Editing a minibinder against single-stranded DNA-binding protein

The target was single-stranded DNA-binding protein: MKYIVSRIERVKKEGKAKETGNPYSLDFTNITVLVPVSDTDQYGSKETTYQYGSADNFAKLDALRGKLPCEVEMDLGIEMDKYGNPKTVFTDVKLPQAIKA

The starting minibinder was: SLIKILKKRGFSLFGRAIDSKGNTYLIFADDDGKSVLLVREDDGEPHIPYSIKSKKKLTFKDVKEIFYENFDITLTPLNN

Predicted complex (target, then binder):
């Protein structure tokens, strides 16, 4: 399905909660898309954000750098991580021809 | 539904919260408390913009601090 992508973000951070000392990590790539809205009280677009794998996937989208907002072919799906946790995510991102570095 | 799938996979509702921008979240944690998913509620389908992993069981206080430190977002717990 085609989506208008407006923002791509990488989050890869580790830390410790100060009060408890509990360690944590954040490790994901987010894709934000524009979704049309049209009803009685509003029209235009809203932003909706879904994960696209780990932070390592950010580099896979480098062909889009400098081209947003743009239309991208991709699918929404439910993925299970290695622990069986479900996520609604973008899958099967089809990029235009790769840009040589 | 996403909530039904989460429950089948051993996630339980840990809490509900609102941020300063008015976004509301359902917070799910696995049985070990090592994976925390924030499911953003909106008019459309629920989605998960944030996930947190840890070697320790996280508390809501931990989640609140993580959001403040990393995203400059203050989460307030929602009562019924």
């Amino acid at each position: 399905m085609k989506y208008i992508v407006s923002r791509i973000e990488r989050v890869k951070k580790e830390g410790k909660a100060k009060e408890t000392g509990n360690p944590y990590s954040l490790d994901f790539t987010n894709i934000t898309v524009l979704v049309p809205v049209s009803d009685t009280d509003q029209y235009g677009s809203k932003e909706t954000t879904y994960q696209y794998g780990s932070a390592d996937n950010f580099a896979k989208l480098d062909a889009l750098r400098g081209k947003l907002p743009c239309e991208v072919e991709m699918d929404l799906g439910i993925e299970m991580d290695k622990y069986g946790n479900p996520k609604t995510v973008f899958t099967d991102v089809k990029l235009p021809q790769a840009i040589k570095a | 539904s996403l909530i039904k799938i989460l429950k089948k996979r051993g996630f339980s509702l840990f809490g509900r919260a609102i941020d300063s921008k008015g976004n509301t979240y359902l917070i799910f944690a696995d049985d070990d408390g090592k994976s925390v998913l924030l499911v953003r509620e909106d008019d459309g389908e629920p989605h998960i913009p944030y996930s947190i992993k840890s070697k320790k069981k996280l508390t809501f206080k931990d989640v609140k601090e993580i959001f403040y430190e990393n995203f400059d977002i203050t989460l307030t717990p929602l009562n019924n």

All structures and changes in binding described here were computed, not measured.

The first candidate carried S to F at position 54 and K to H at position 56, which were expected to lower affinity for the target. In the binder's fourth strand, S54 had hydrogen-bonded to the backbone of target P23, while K56, in the following loop, lay against target N22 and P23. The candidate could not be placed reliably, perhaps because a bulky ring did not fit at 54. The starting design remained the baseline.

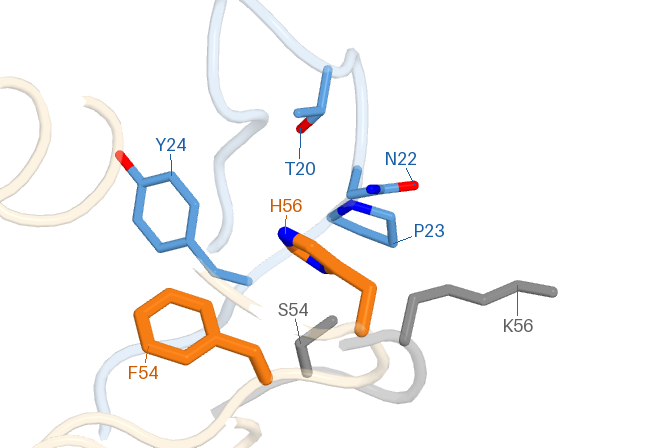
S to F at 54 and K to H at 56 near target N22, P23 and Y24, with old side chains gray, new ones orange and target residues blue. Throughout, dashed lines are the polar contacts of just the one model drawn; the discussion ignores those that don't recur across predictions.

With L to R at position 37 and D to S at position 62, predicted binding diminished. L37, in the third strand, had only grazed target P86. D62, in the second helix, had rested on target A17 and T20 and hydrogen-bonded to T20 and N22. No dependable complex emerged, possibly because serine could not replace the carboxylate's bonds.

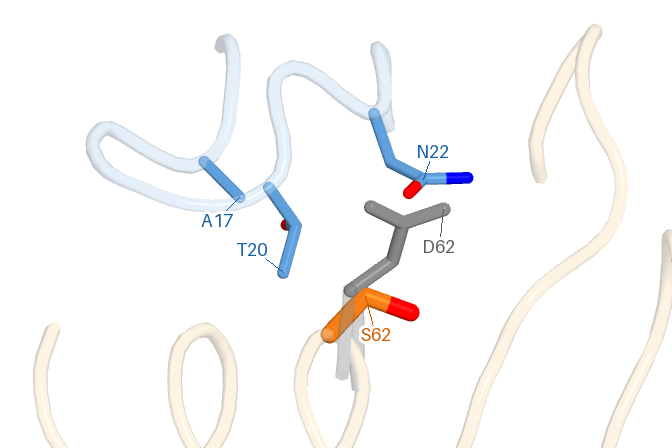
D to S at 62, with target A17, T20 and N22.

For the variant with P to Y at position 49 and D to Q at position 62, computed affinity declined. The backbone of P49, in the fourth strand, had bonded to target N30. The binding mode was again uncertain. Two replacements of D62 had now fared poorly, hinting that its short, charged side chain suited target T20 and N22, although neither was tested alone.

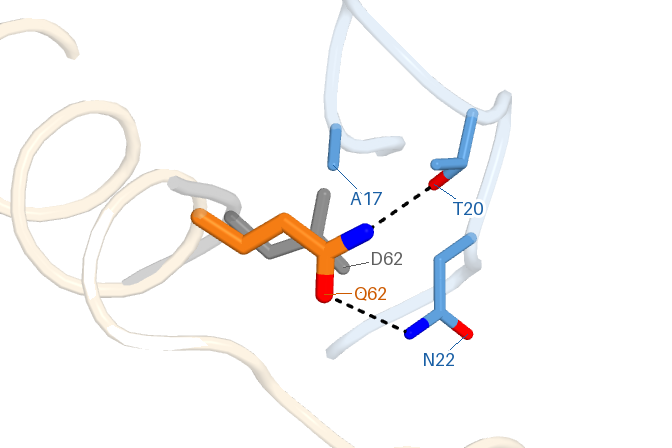
D to Q at 62, with target A17, T20 and N22.

The modelled interaction benefited from I to T at position 48 and S to A at position 54. Both residues at 48, in the fourth strand, touched the target only lightly. A54 gave up serine's bond to target P23 but packed against target Y24, and binder K55 gained a backbone pairing with P23. A small methyl group may have let this end of the strand settle. This candidate became the baseline.

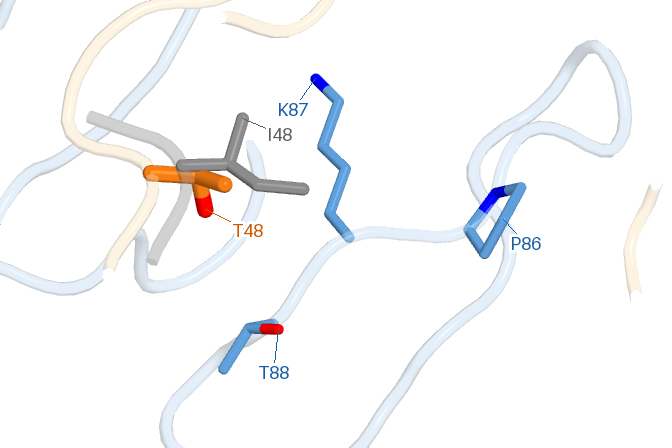
I to T at 48, with target P86, K87 and T88.

Changing R to N at position 9 and K to R at position 53 rendered the binder more potent in the prediction. In the first helix, N9 still met target P86 but lost arginine's contact with M80. In the fourth strand, R53 kept the backbone pairing with target S25 and the packing on Y83, but not lysine's salt bridge to D81. Binder L37 gained contact with target N85. These shifts did not readily explain the gain. Both edits were kept.

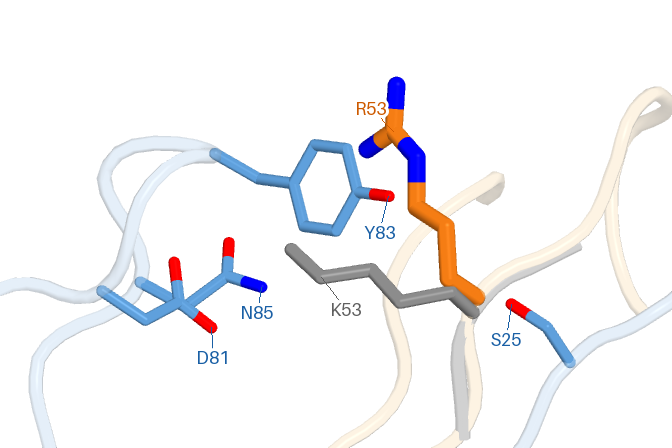
K to R at 53, with target S25, D81, Y83 and N85.

Together, A to R at position 54 and E to D at position 65 were expected to lower affinity sharply. E65, in the second helix, had lain against target A17 and K18 and bonded to the K18 backbone. No convincing complex formed. Aspartate may have fallen short of that backbone, or arginine, like phenylalanine earlier, may have been too large at 54.

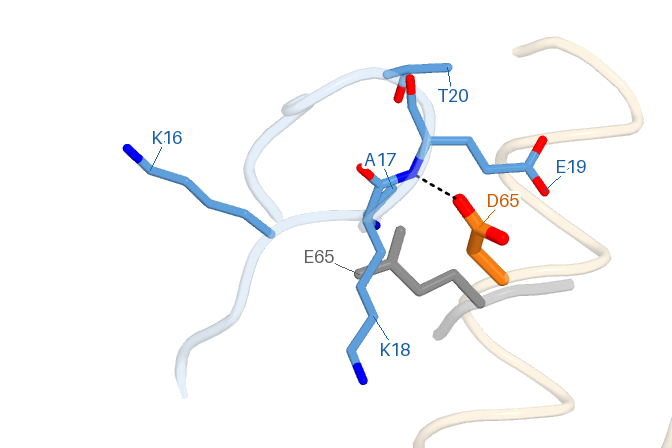
E to D at 65, with target A17, K18 and E19.

In the mutant with N to Y at position 9 and I to M at position 66, predicted binding was greatly diminished. N9 had touched target P86, and I66, in the second helix, had packed against target Y24 and L26. Flexible methionine may have suited that patch less than branched isoleucine, but without a reliable structure the cause stayed open.

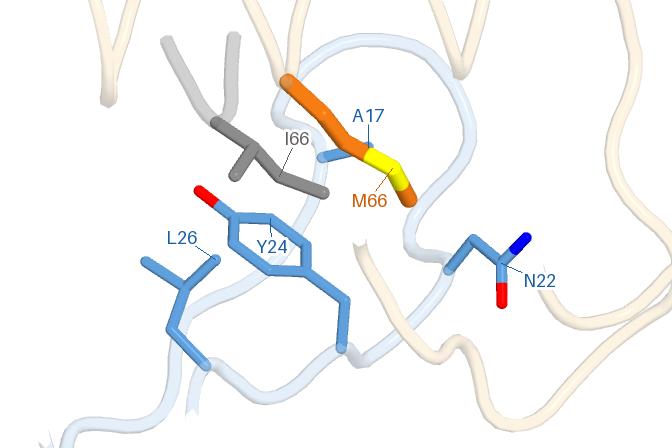
I to M at 66, with target Y24 and L26.

For L to Q at position 6 with R to K at position 53, computed affinity declined. In the first helix, L6 had packed on target P86, whereas Q6 merely brushed N85. Binder L2 and I5 also lost contact with target K87 and I78, respectively, suggesting that a polar residue loosened the helix. K53 retained the pairing with target S25 but not the packing on Y83.

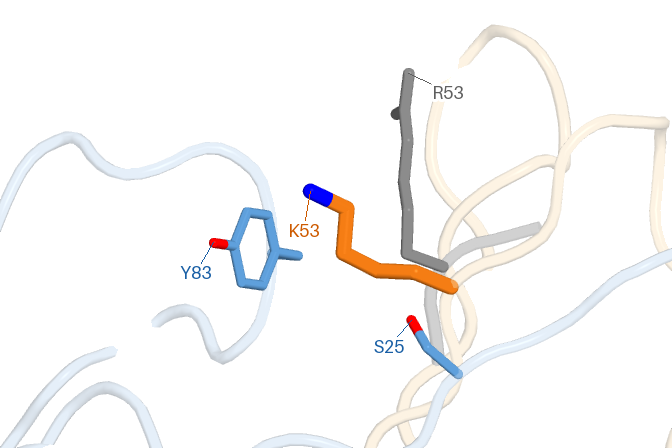
R to K at 53, with target S25 and Y83.

The modelled interaction suffered badly with L to P at position 6 and D to K at position 30. P6 held no lasting target contact, and proline tends to disrupt helices. The loop residue K30 reached target Y83, where aspartate had only skimmed N85, but other contacts disappeared, including the bond from binder S51 to target K87.

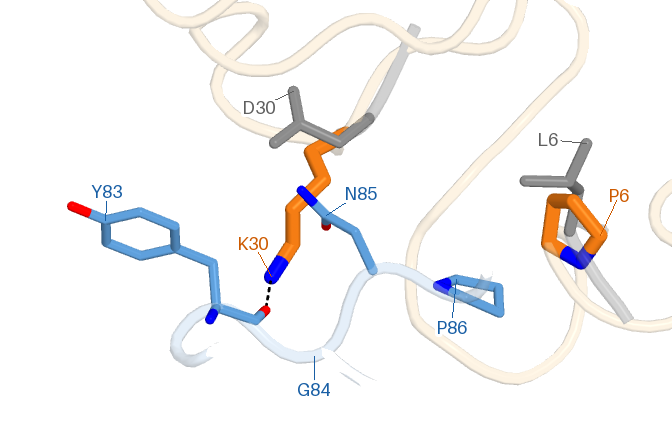
L to P at 6 and D to K at 30, with target Y83, N85 and P86.

Changing K to H at position 56 and F to Y at position 71 rendered the binder far less potent in the prediction. H56 preserved lysine's contacts with target N22. F71, in the second helix, had packed against target V11, L26 and F28, but Y71 only grazed the latter two. A hydroxyl poorly suited to this nonpolar patch seemed the likelier cause.

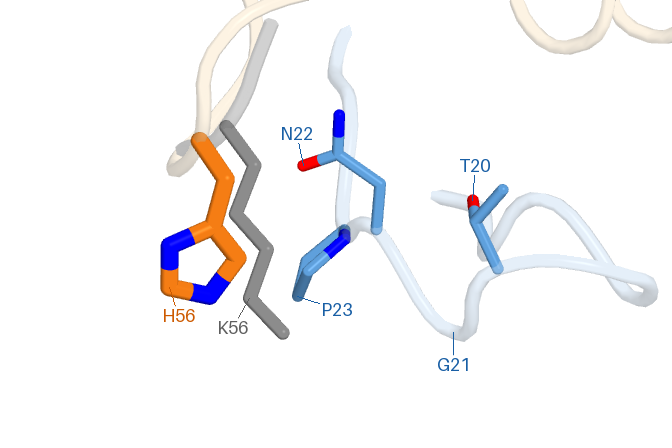
K to H at 56, with target N22 and P23.

The edits L to E at position 6 and E to R at position 65 were expected to lower affinity. E6 lost leucine's hold on target P86, as the other replacements there had. R65 formed a salt bridge with target E19, but lost the bond to the K18 backbone and brought positive charge close to that lysine, which probably offset the new attraction.

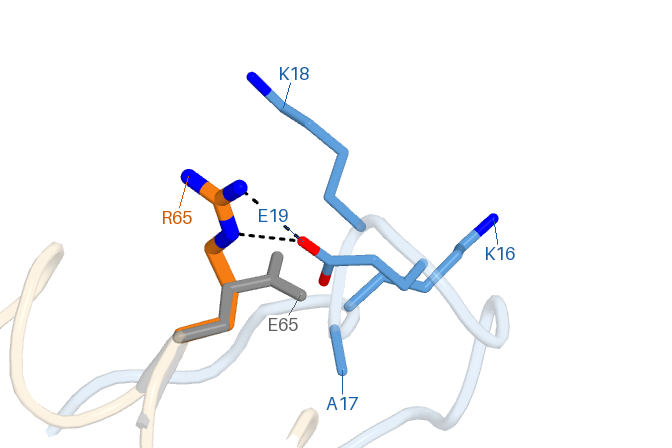
E to R at 65, with target A17, K18 and E19.

With P to V at position 49 and K to H at position 61, predicted binding was enhanced. V49 kept its contacts with target N30 and T49 and added a backbone bond to Q51, plausibly because valine has the amide hydrogen that proline lacks. In the second helix, H61 exchanged lysine's salt bridge to target E19 for a hydrogen bond. Nearby bonds rearranged too, with binder D43 gaining one to target T48 and binder T48 losing one to target Q51. This became the baseline.

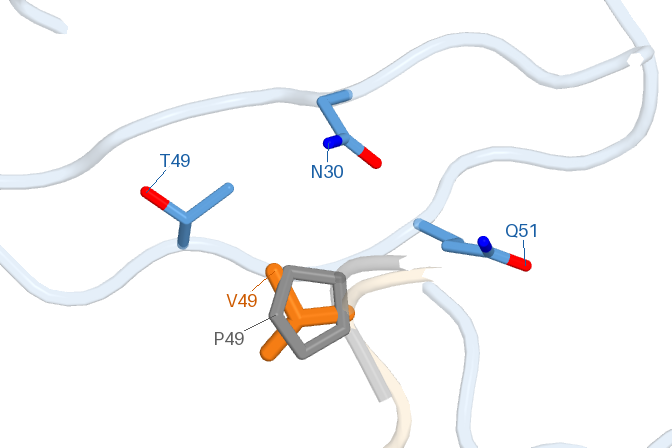
P to V at 49, with target N30, T49 and Q51.

For the variant with R to G at position 53 and E to M at position 65, computed affinity declined. G53 still paired with target S25 but had no side chain to lay on Y83. Backbone bonds from binder K55 and K57 to target P23 and N22 also vanished, perhaps because glycine slackened the strand. M65 could not replace glutamate's hydrogen bond and scarcely reached target K18.

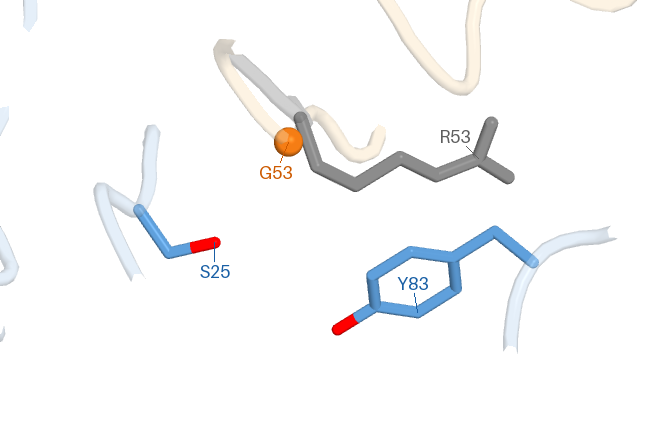
R to G at 53, with target S25 and Y83.

The modelled interaction suffered severely with H to N at position 47 and I to N at position 52, both in the fourth strand. H47 had bonded to the backbone of target T49 and packed on Y50 and T88, while I52 had rested on target L26. The candidate found no trustworthy position, possibly because small, polar asparagines could not supply that packing.

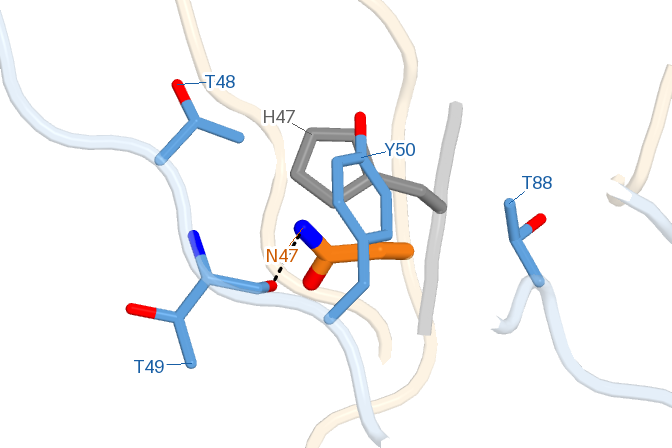
H to N at 47, with target T49, Y50 and T88.

Changing K to R at position 57 and L to E at position 58 rendered the binder much less potent in the prediction. In the loop after the fourth strand, the K57 backbone had bonded to target N22, which L58 hardly touched. No reliable complex was obtained, and these sparse contacts did not explain so large a loss.

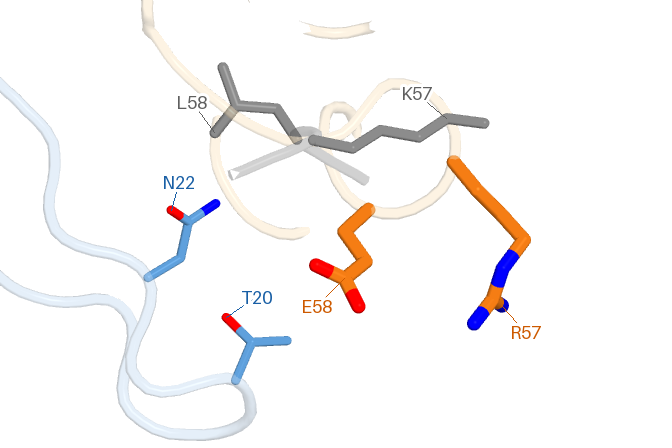
K to R at 57 and L to E at 58, laid onto the earlier design's pose, with target T20 and N22.

The edits D to W at position 43 and S to L at position 51 were expected to lower affinity greatly. The loop residue D43 had formed a salt bridge with target K46 and a hydrogen bond with target T48. S51, in the fourth strand, had bonded to target Q51 and K87. The complex became uncertain, plausibly because larger, hydrophobic side chains could not maintain those polar links.

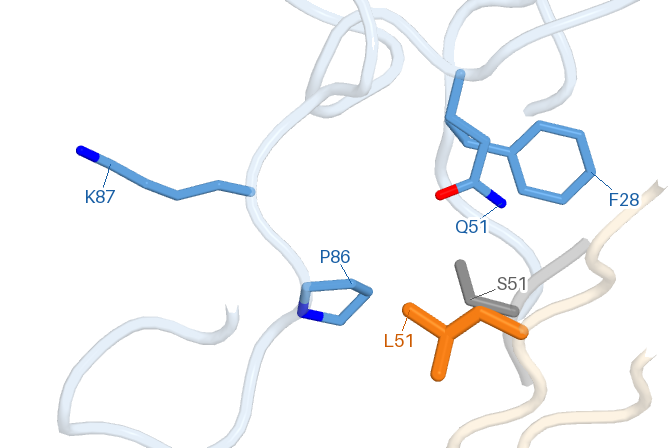
S to L at 51, with target Q51 and K87.

With F to H at position 11 and G to A at position 15, predicted binding was enhanced. In the loop after the first helix, F11 had packed on target N85 and P86. H11 lost P86 but both packed on and hydrogen-bonded to N85, as a polar ring can. Position 15, in the first strand, had no lasting target contact either way, so any effect was presumably indirect. Binder N70 also gained a bond to target K13. Both edits were kept.

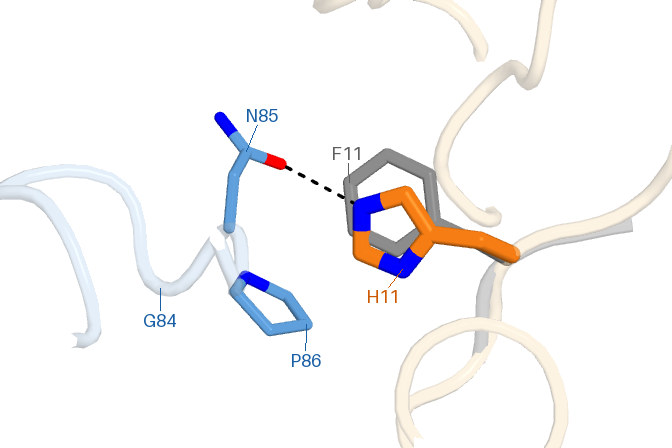
F to H at 11, with target N85 and P86.

That candidate was the best overall, with a confidently modelled interface and far better predicted binding than the start: SLIKILKKNGHSLFARAIDSKGNTYLIFADDDGKSVLLVREDDGEPHTVYSIRAKKKLTFHDVKEIFYENFDITLTPLNN

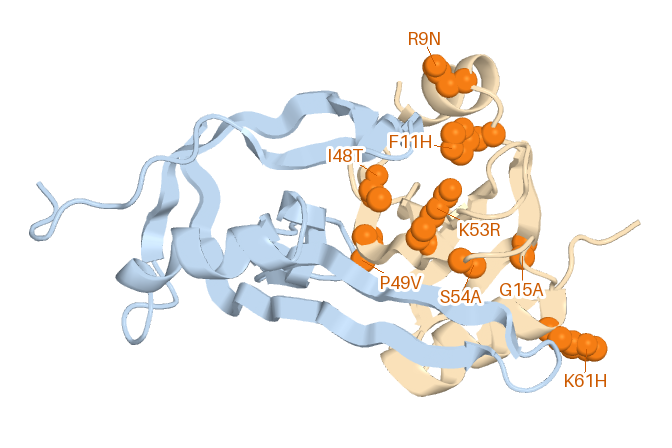
The final complex, with the target pale blue, the binder pale orange and side chains that differ from the start as orange spheres.

Since edits always came in pairs, preferences at single positions remained inferences. The predictions favored a fourth strand and adjoining loop that offered backbone bonds to target N22, P23, S25, N30 and Q51. Along that binder strand they favored H47, T48, valine over proline at 49, a small hydroxyl at 51, hydrophobic I52, arginine at 53 and compact alanine at 54.

They also favored nonpolar binder side chains on nonpolar target surfaces: L6 on P86, I66 on Y24, and F71 on V11, L26 and F28. Polar partners mattered around them, with binder H11 at target N85, D43 at K46 and T48, H61 at E19, D62 at T20 and N22, and E65 at the K18 backbone. The predictions argued against bulk at 54, glycine at 53, polar residues or proline at 6, a hydroxyl at 71 and positive charge beside target K18.